Side-chain substitutions in a minibinder against a lambda-family phage holin

The surface covered by this 84-residue minibinder is largely helical and hydrophobic, with aliphatic and aromatic side chains interspersed with threonines and lysines. It belongs to a lambda-family phage holin from Enterobacterales.

Target sequence: MEISKTLLTELMPWIKENKTALGYAFTGGTMAVLRCIYRGESFKNTCAEGGMCALVAFGISEILTALDLQPELAFPASVFLGYVGISSIMKFSRLKSDMINQDKK

Starting binder sequence: NPEEKEKMMKMLLLYILLLYLIYFAVVNGDDEAAEEIHEALETVIENADEEGAAEVLEEYLDYYKDDDDGFFKIHYGLAKKVLN

Predicted complex (target, then binder):
């Protein structure tokens, strides 16, 4: 209990400094957890999906910038990420890559 | 054990929403509320107290209910669904 209070006190400035990115992370993570619960996934898969979606959403503004998209889309992108899920996005990315490659040979 | 799985998943979601409220309190500069929510969360986790977690969540949702922040509105809607 004492250690946890000390930890919160030390984390408060970092939370305030990163408030926007953490907002995206919570949004993506919470949506992913809810989605996993509705799909009846296991506890471990729910935690893993939630954690992965939260981490990706934490950097979503930078990801959007790298994709040559407007960073203002970060809020809806974090909601979309949690709703769809990181594993579905990875499958879609592989499918798109396969479609491009099949035209070569 | 479908009933046990559902209880565990609901508790997970309640804990995540309480963690969000701690974050929200800190961002709004309400450090006292953040500490209160954090202490309550530690207690409900230690006792695995689903009903206690739901009561704390509802109390602090009402505390911030008029906030128009977009992230809060999303979590408010999710929390209301979980509480019902």
């Amino acid at each position: 209990m004492e250690i946890s209070k000390t930890l919160l006190t030390e984390l408060m400035p970092w939370i305030k400094e990163n408030k926007t990115a953490l907002g995206y992370a919570f949004t993506g993570g919470t949506m992913a957890v809810l989605r996993c619960i509705y799909r009846g996934e296991s506890f471990k898969n729910t935690c893993a999906e939630g954690g992965m979606c939260a981490l990706v959403a934490f950097g979503i503004s930078e990801i959007l910038t790298a994709l040559d998209l407007q960073p203002e889309l970060a809020f809806p992108a974090s909601v979309f990420l949690g709703y769809v899920g990181i594993s579905s996005i990875m499958k879609f990315s592989r499918l798109k890559s396969d479609m491009i490659n099949q035209d070569k040979k | 054990n479908p009933e046990e799985k559902e209880k565990m998943m609901k508790m997970l979601l309640l804990y995540i929403l309480l963690l969000y409220l701690i974050y929200f309190a800190v961002v709004n500069g309400d450090d006292e509320a953040a500490e209160e929510i954090h202490e309550a969360l530690e207690t409900v986790i230690e006792n695995a107290d689903e009903e206690g977690a739901a009561e704390v969540l509802e109390e602090y949702l009402d505390y911030y209910k008029d906030d128009d922040d977009g992230f809060f509105k999303i979590h408010y809607g999710l929390a209301k669904k979980v509480l019902n």

All structures are computed, and every effect on binding is a judgement drawn from a prediction model's assessment of the interface, not a measurement.

At the outset, the binder's first helix runs from target Phe43 and Ile37, past Phe26, to Met12. Its second helix meets target Ser4, Lys5 and Leu8, while its fourth lies against target Thr27, Thr30, Leu34 and Phe75. Each candidate is made from, and compared with, the best design so far, called the working design.

(1) With binder Met9 changed to Ser, the candidate is expected to bind about as well as the starting design. In the first helix, methionine rests against target Ile37, Ser42, Phe43 and Thr46, whereas serine reaches only Ile37. Binder Lys5 also loses its hydrogen bond to the backbone of target Glu41. These contacts appear dispensable, but the substitution brings no advantage and is not kept.

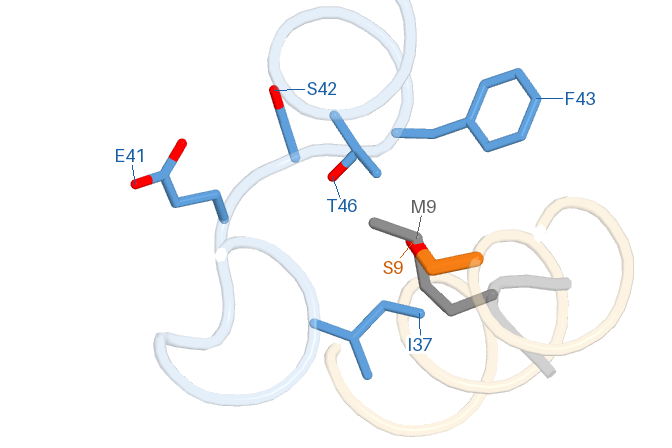
Binder Met9 to Ser beside target Ile37, Ser42, Phe43 and Thr46, with the old side chain gray, the new one orange and target residues blue. Dashes in these pictures mark polar contacts in a single prediction; the discussion ignores those that don't recur across predictions.

(2) Changing binder Lys5 to Leu and Leu78 to Glu gives what is expected to be a much weaker binder. Lys5 hydrogen-bonds to the backbone of target Gly40 and Glu41, and Leu78, in the fourth helix, covers target Thr30 and Leu34. The candidate cannot be placed reliably, so lost hydrogen bonds and a charge beside a nonpolar patch are only possible causes. Neither substitution is retained.

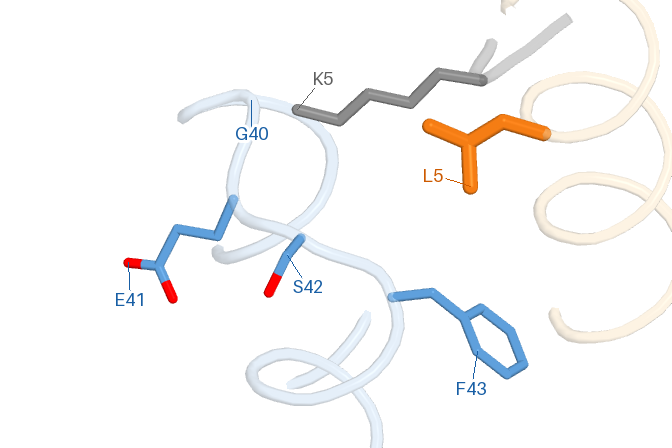
Binder Lys5 to Leu, with target Gly40, Glu41, Ser42 and Phe43.

(3) A candidate combining Val27 to Trp with Phe71 to Ile is expected to be a weaker binder, and is set aside. Binder Val27 touches target Lys19, while the Phe71 ring sits among target Gly23, Tyr24, Thr27 and Phe75. Tryptophan may crowd its site, or isoleucine may fail to replace a flat ring, but the modelled arrangement is too uncertain to tell.

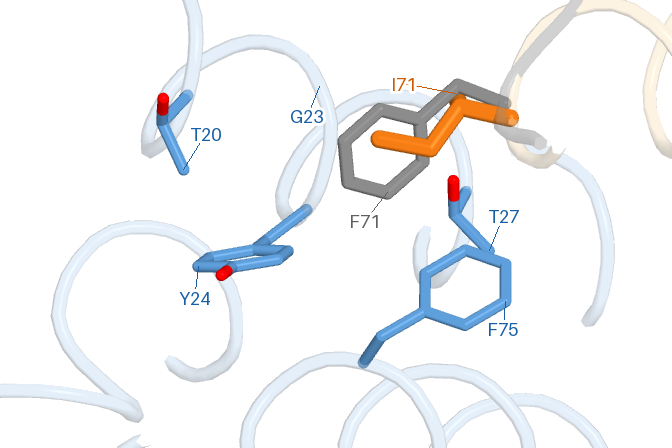
Binder Phe71 to Ile among target Gly23, Tyr24, Thr27 and Phe75.

(4) Binder His38 to Val and His75 to Phe together are expected to make a much weaker binder. His38, in the second helix, lies against target Ser4 and Leu8. His75, in the fourth, contacts target Phe26 and Thr27 and hydrogen-bonds to Thr30, which a phenylalanine side chain cannot do. That loss may matter, although no dependable complex emerges and the effects cannot be separated. Both substitutions are dropped.

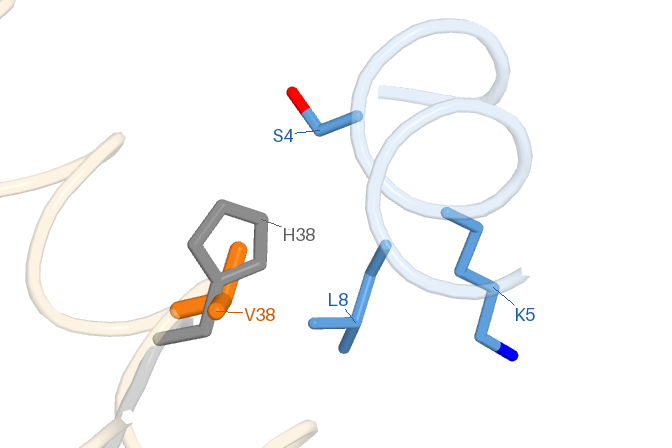
Binder His38 to Val near target Ser4, Lys5 and Leu8.

(5) The pairing of Leu19 to Ile with Glu42 to Lys is expected to yield a weaker binder, leaving the working design unchanged. Binder Leu19 leans on target Phe26, and binder Glu42 hydrogen-bonds to target Ser4. Branching near the backbone could spoil the former contact, and charge reversal near target Lys5 could be repulsive, but the candidate's position is unresolved.

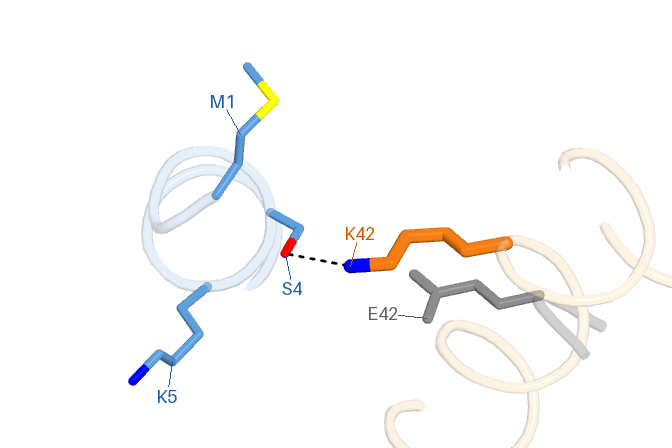
Binder Glu42 to Lys, with target Met1, Ser4 and Lys5.

(6) When binder Tyr23 and Val26 both change to Met, the result is expected to be a much weaker binder. In the first helix, Tyr23 fits among target Ile15, Lys19, Leu22, Gly23 and Phe26, hydrogen-bonding to the backbone of Lys19 and Gly23. Binder Val26 meets target Met12, Ile15 and Lys16. Flexible methionines plausibly reproduce neither this fit nor the polar bonding, though no trustworthy pose confirms it. The pair is discarded.

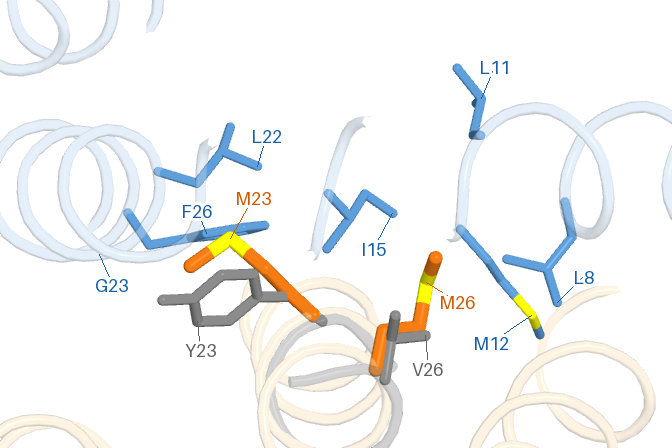
Binder Tyr23 to Met and Val26 to Met, laid onto the earlier design's pose, with target Met12, Ile15, Leu22, Gly23 and Phe26.

(7) Carrying Glu42 to Lys and Phe71 to Tyr, this candidate is expected to be a weaker binder and is not adopted. Its placement is uncertain. The binder's hydrogen bond to target Ser4 is again at risk, and the ring near target Gly23, Tyr24 and Phe75 acquires a hydroxyl that may be hard to accommodate. Lys42 is shared with candidate 5, which casts suspicion on it without isolating its effect.

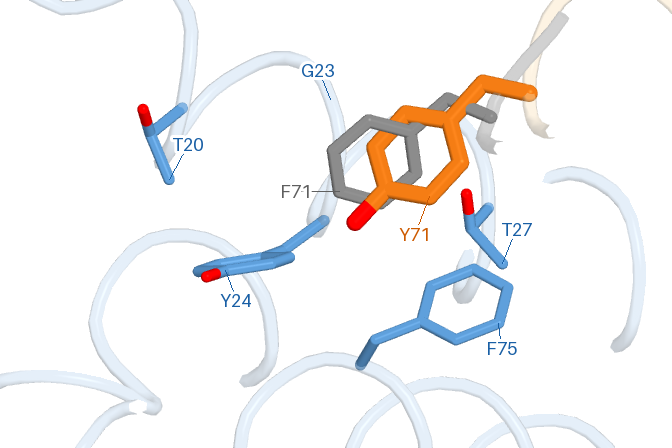
Binder Phe71 to Tyr beside target Gly23, Tyr24, Thr27 and Phe75.

(8) Substituting binder His38 to Ser and Glu42 to Leu leaves expected binding about the same. Serine only grazes target Leu8, where histidine covered both Ser4 and Leu8, and leucine exchanges the hydrogen bond to target Ser4 for simple packing. Neither original side chain seems essential, although a gain could be masking a loss. The starting design remains the working design.

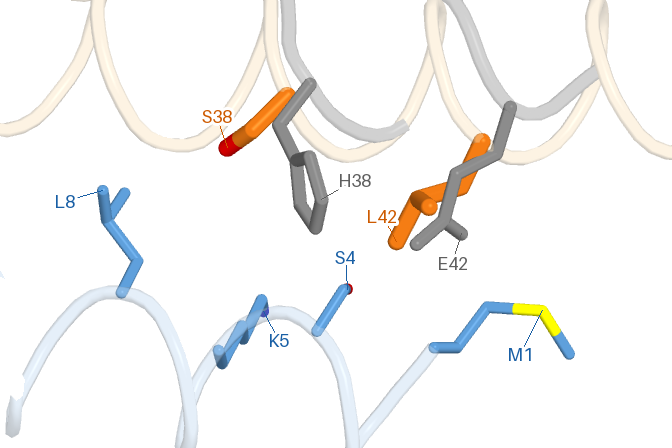
Binder His38 to Ser and Glu42 to Leu, with target Met1, Ser4, Lys5 and Leu8.

(9) With His38 to Leu alone, the candidate is expected to be a stronger binder and becomes the working design. Leucine keeps the contacts with target Ser4 and Leu8, and binder Ile22 now also reaches Leu8. A nonpolar side chain of this length probably suits the target leucine better than a polar imidazole does, completing a small hydrophobic cluster.

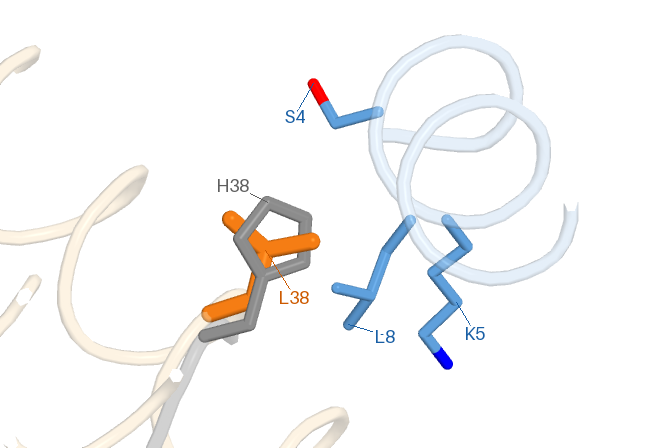
Binder His38 to Leu against target Ser4, Lys5 and Leu8.

(10) Binder Leu12 to Met, together with His75 to Leu, is expected to produce a much weaker binder. In the working design, Leu12 lies on target Phe43 and Cys47, and His75 on target Phe26, Thr27 and Thr30. The new contacts cannot be assigned with confidence. As in candidate 4, a nonpolar replacement for His75 accompanies a large decline, but the other substitution may contribute. Neither is kept.

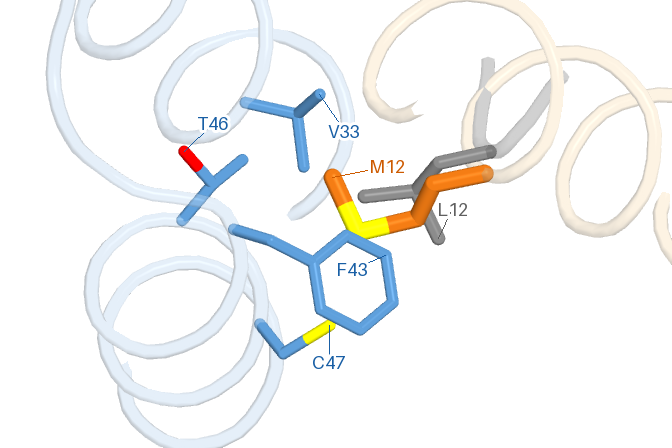
Binder Leu12 to Met near target Val33, Phe43, Thr46 and Cys47.

(11) The candidate bearing only Leu78 to Glu is expected to be a weaker binder, and is passed over. Glutamate forms a hydrogen bond to target Tyr38 but gives up the packing on target Thr30 and Leu34. Binder Phe71 also loses target Gly23, Tyr24 and Phe75. The polar bond apparently cannot compensate for a looser fit along the fourth helix.

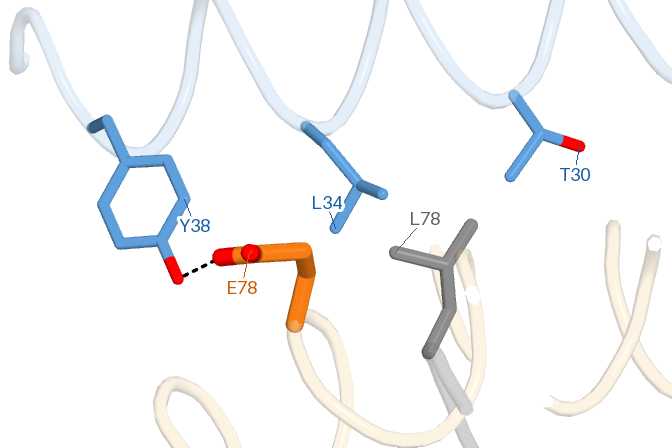
Binder Leu78 to Glu, with target Thr30, Leu34 and Tyr38.

(12) Changing binder Tyr20 to Phe and Glu35 to Tyr is expected to give a stronger binder, and both substitutions are carried forward. Phe20 preserves the contact with target Phe26. In the second helix, Glu35 scarcely reached the target, whereas tyrosine lies across target Lys5, Leu8 and Met12 and hydrogen-bonds to Thr9. This added surface is a plausible source of the gain, although removing the hydroxyl at binder position 20 may also help.

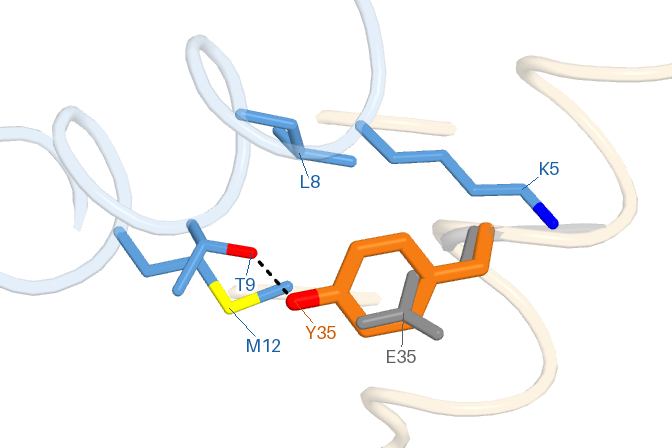
Binder Glu35 to Tyr beside target Lys5, Leu8, Thr9 and Met12.

(13) After binder Ile74 changes to Phe, the design is expected to be a stronger binder. Isoleucine in this fourth-helix position meets only target Phe75, while phenylalanine extends to target Thr27 and Val79 as well. The broader ring seems to fill the site better, outweighing a lost contact between binder Leu78 and target Met31. Phe74 joins the working design.

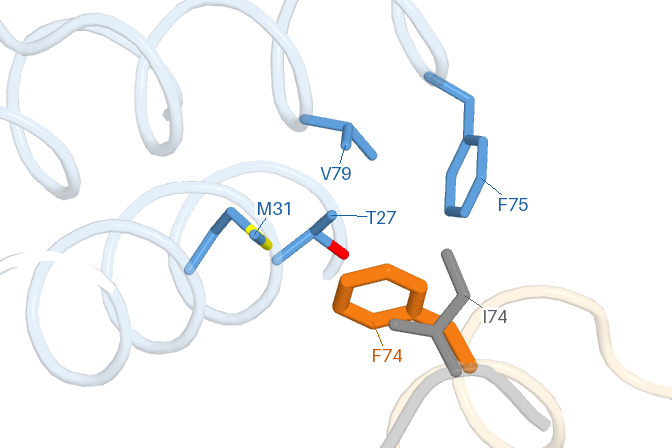
Binder Ile74 to Phe among target Thr27, Met31, Phe75 and Val79.

(14) Phe20 to Ile gives a candidate that is expected to be a much weaker binder, so Phe20 stays. Isoleucine still touches target Phe26, and the differences appear in the fourth helix. Binder Phe71 leaves target Tyr24 and Phe75 for Phe26, and binder Phe74 loses target Thr27. The ring at position 20 may therefore help to hold the neighbouring aromatic side chains in place.

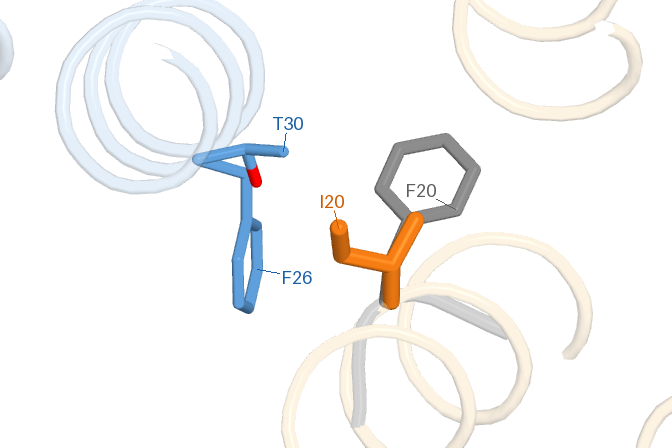
Binder Phe20 to Ile, with target Phe26 and Thr30.

(15) With Leu19 to Val and Tyr35 to Trp, the candidate is expected to be a comparable binder, and the working design stands. Valine maintains the contact with target Phe26. Tryptophan, like tyrosine, covers target Lys5, Leu8 and Met12 and hydrogen-bonds to Thr9, suggesting that either aromatic side chain with a hydrogen-bond donor can serve.

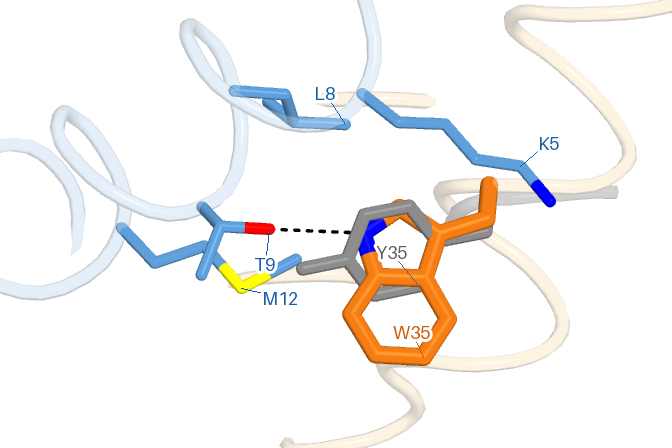
Binder Tyr35 to Trp against target Lys5, Leu8, Thr9 and Met12.

(16) Binder Lys5 to His and Leu17 to His are jointly expected to make a stronger binder, and both are retained. His5 keeps the backbone hydrogen bond to target Glu41, loses that to Gly40 and rests on Ser42. Binder position 17 only brushes target Thr30, before and after. Elsewhere, binder Leu13 gains target Val33, and binder His75 hydrogen-bonds to target Thr27 instead of the Phe26 backbone. Binder Tyr23 loses target Gly23, and the salt bridge from binder Asp31 to target Lys16 disappears. These mixed changes do not clearly explain the gain.

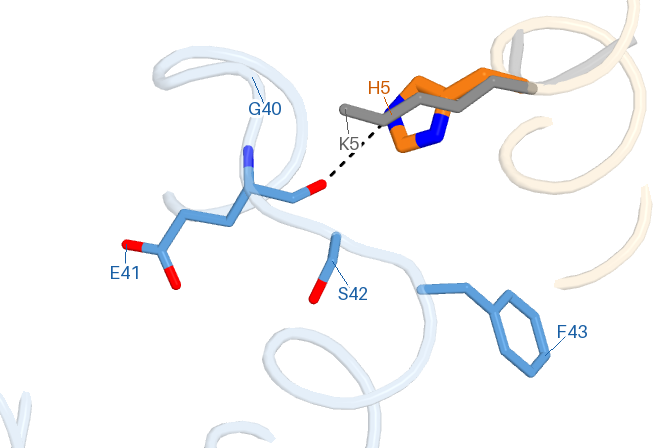
Binder Lys5 to His near target Gly40, Glu41, Ser42 and Phe43.

(17) The candidate with Phe20 to Val is expected to be a much weaker binder and is not taken forward. Valine still meets target Phe26, and binder Tyr23 and Asp31 regain target Gly23 and Lys16, respectively. However, binder Phe71 again abandons target Tyr24 and Phe75 for Phe26. The parallel with isoleucine supports the inference that smaller, branched side chains at position 20 cannot sustain the surrounding aromatic packing.

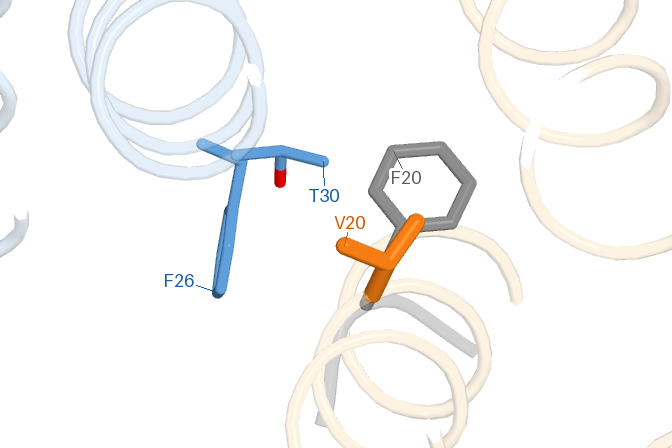
Binder Phe20 to Val beside target Phe26 and Thr30.

The best design overall is candidate 16, which carries Lys5 to His, Leu17 to His, Tyr20 to Phe, Glu35 to Tyr, His38 to Leu and Ile74 to Phe. Its interface is confidently modelled, and it is expected to be a much stronger binder than the starting design.

Final binder sequence: NPEEHEKMMKMLLLYIHLLFLIYFAVVNGDDEAAYEILEALETVIENADEEGAAEVLEEYLDYYKDDDDGFFKFHYGLAKKVLN

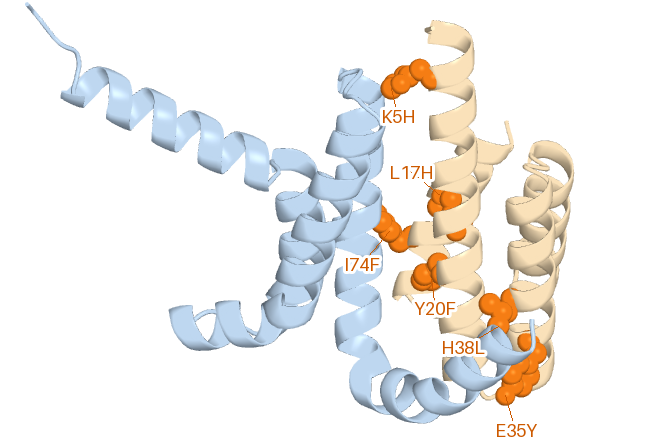
The whole final complex, with the target pale blue, the binder pale orange and side chains that differ from the start as orange spheres.

Against this holin, the predictions favor aromatic binder residues around target Phe26, Thr27 and Phe75. The clearest cases are a ring at binder position 20 and phenylalanine at 74, with Phe71 seated against target Tyr24 and Phe75. Near target Leu8, they favor leucine at binder position 38 and, on evidence from paired substitutions, tyrosine or tryptophan at 35 to reach target Thr9. Leucine suits binder position 78, against target Leu34, while the histidines at 5 and 17 are supported only as a pair. Binder position 9 tolerates a small polar residue.

The predictions disfavor isoleucine or valine at binder position 20 and glutamate at 78. More tentatively, because these changes never occur alone, they argue against lysine at 42 and against replacing binder Tyr23, Val26, Phe71 or His75.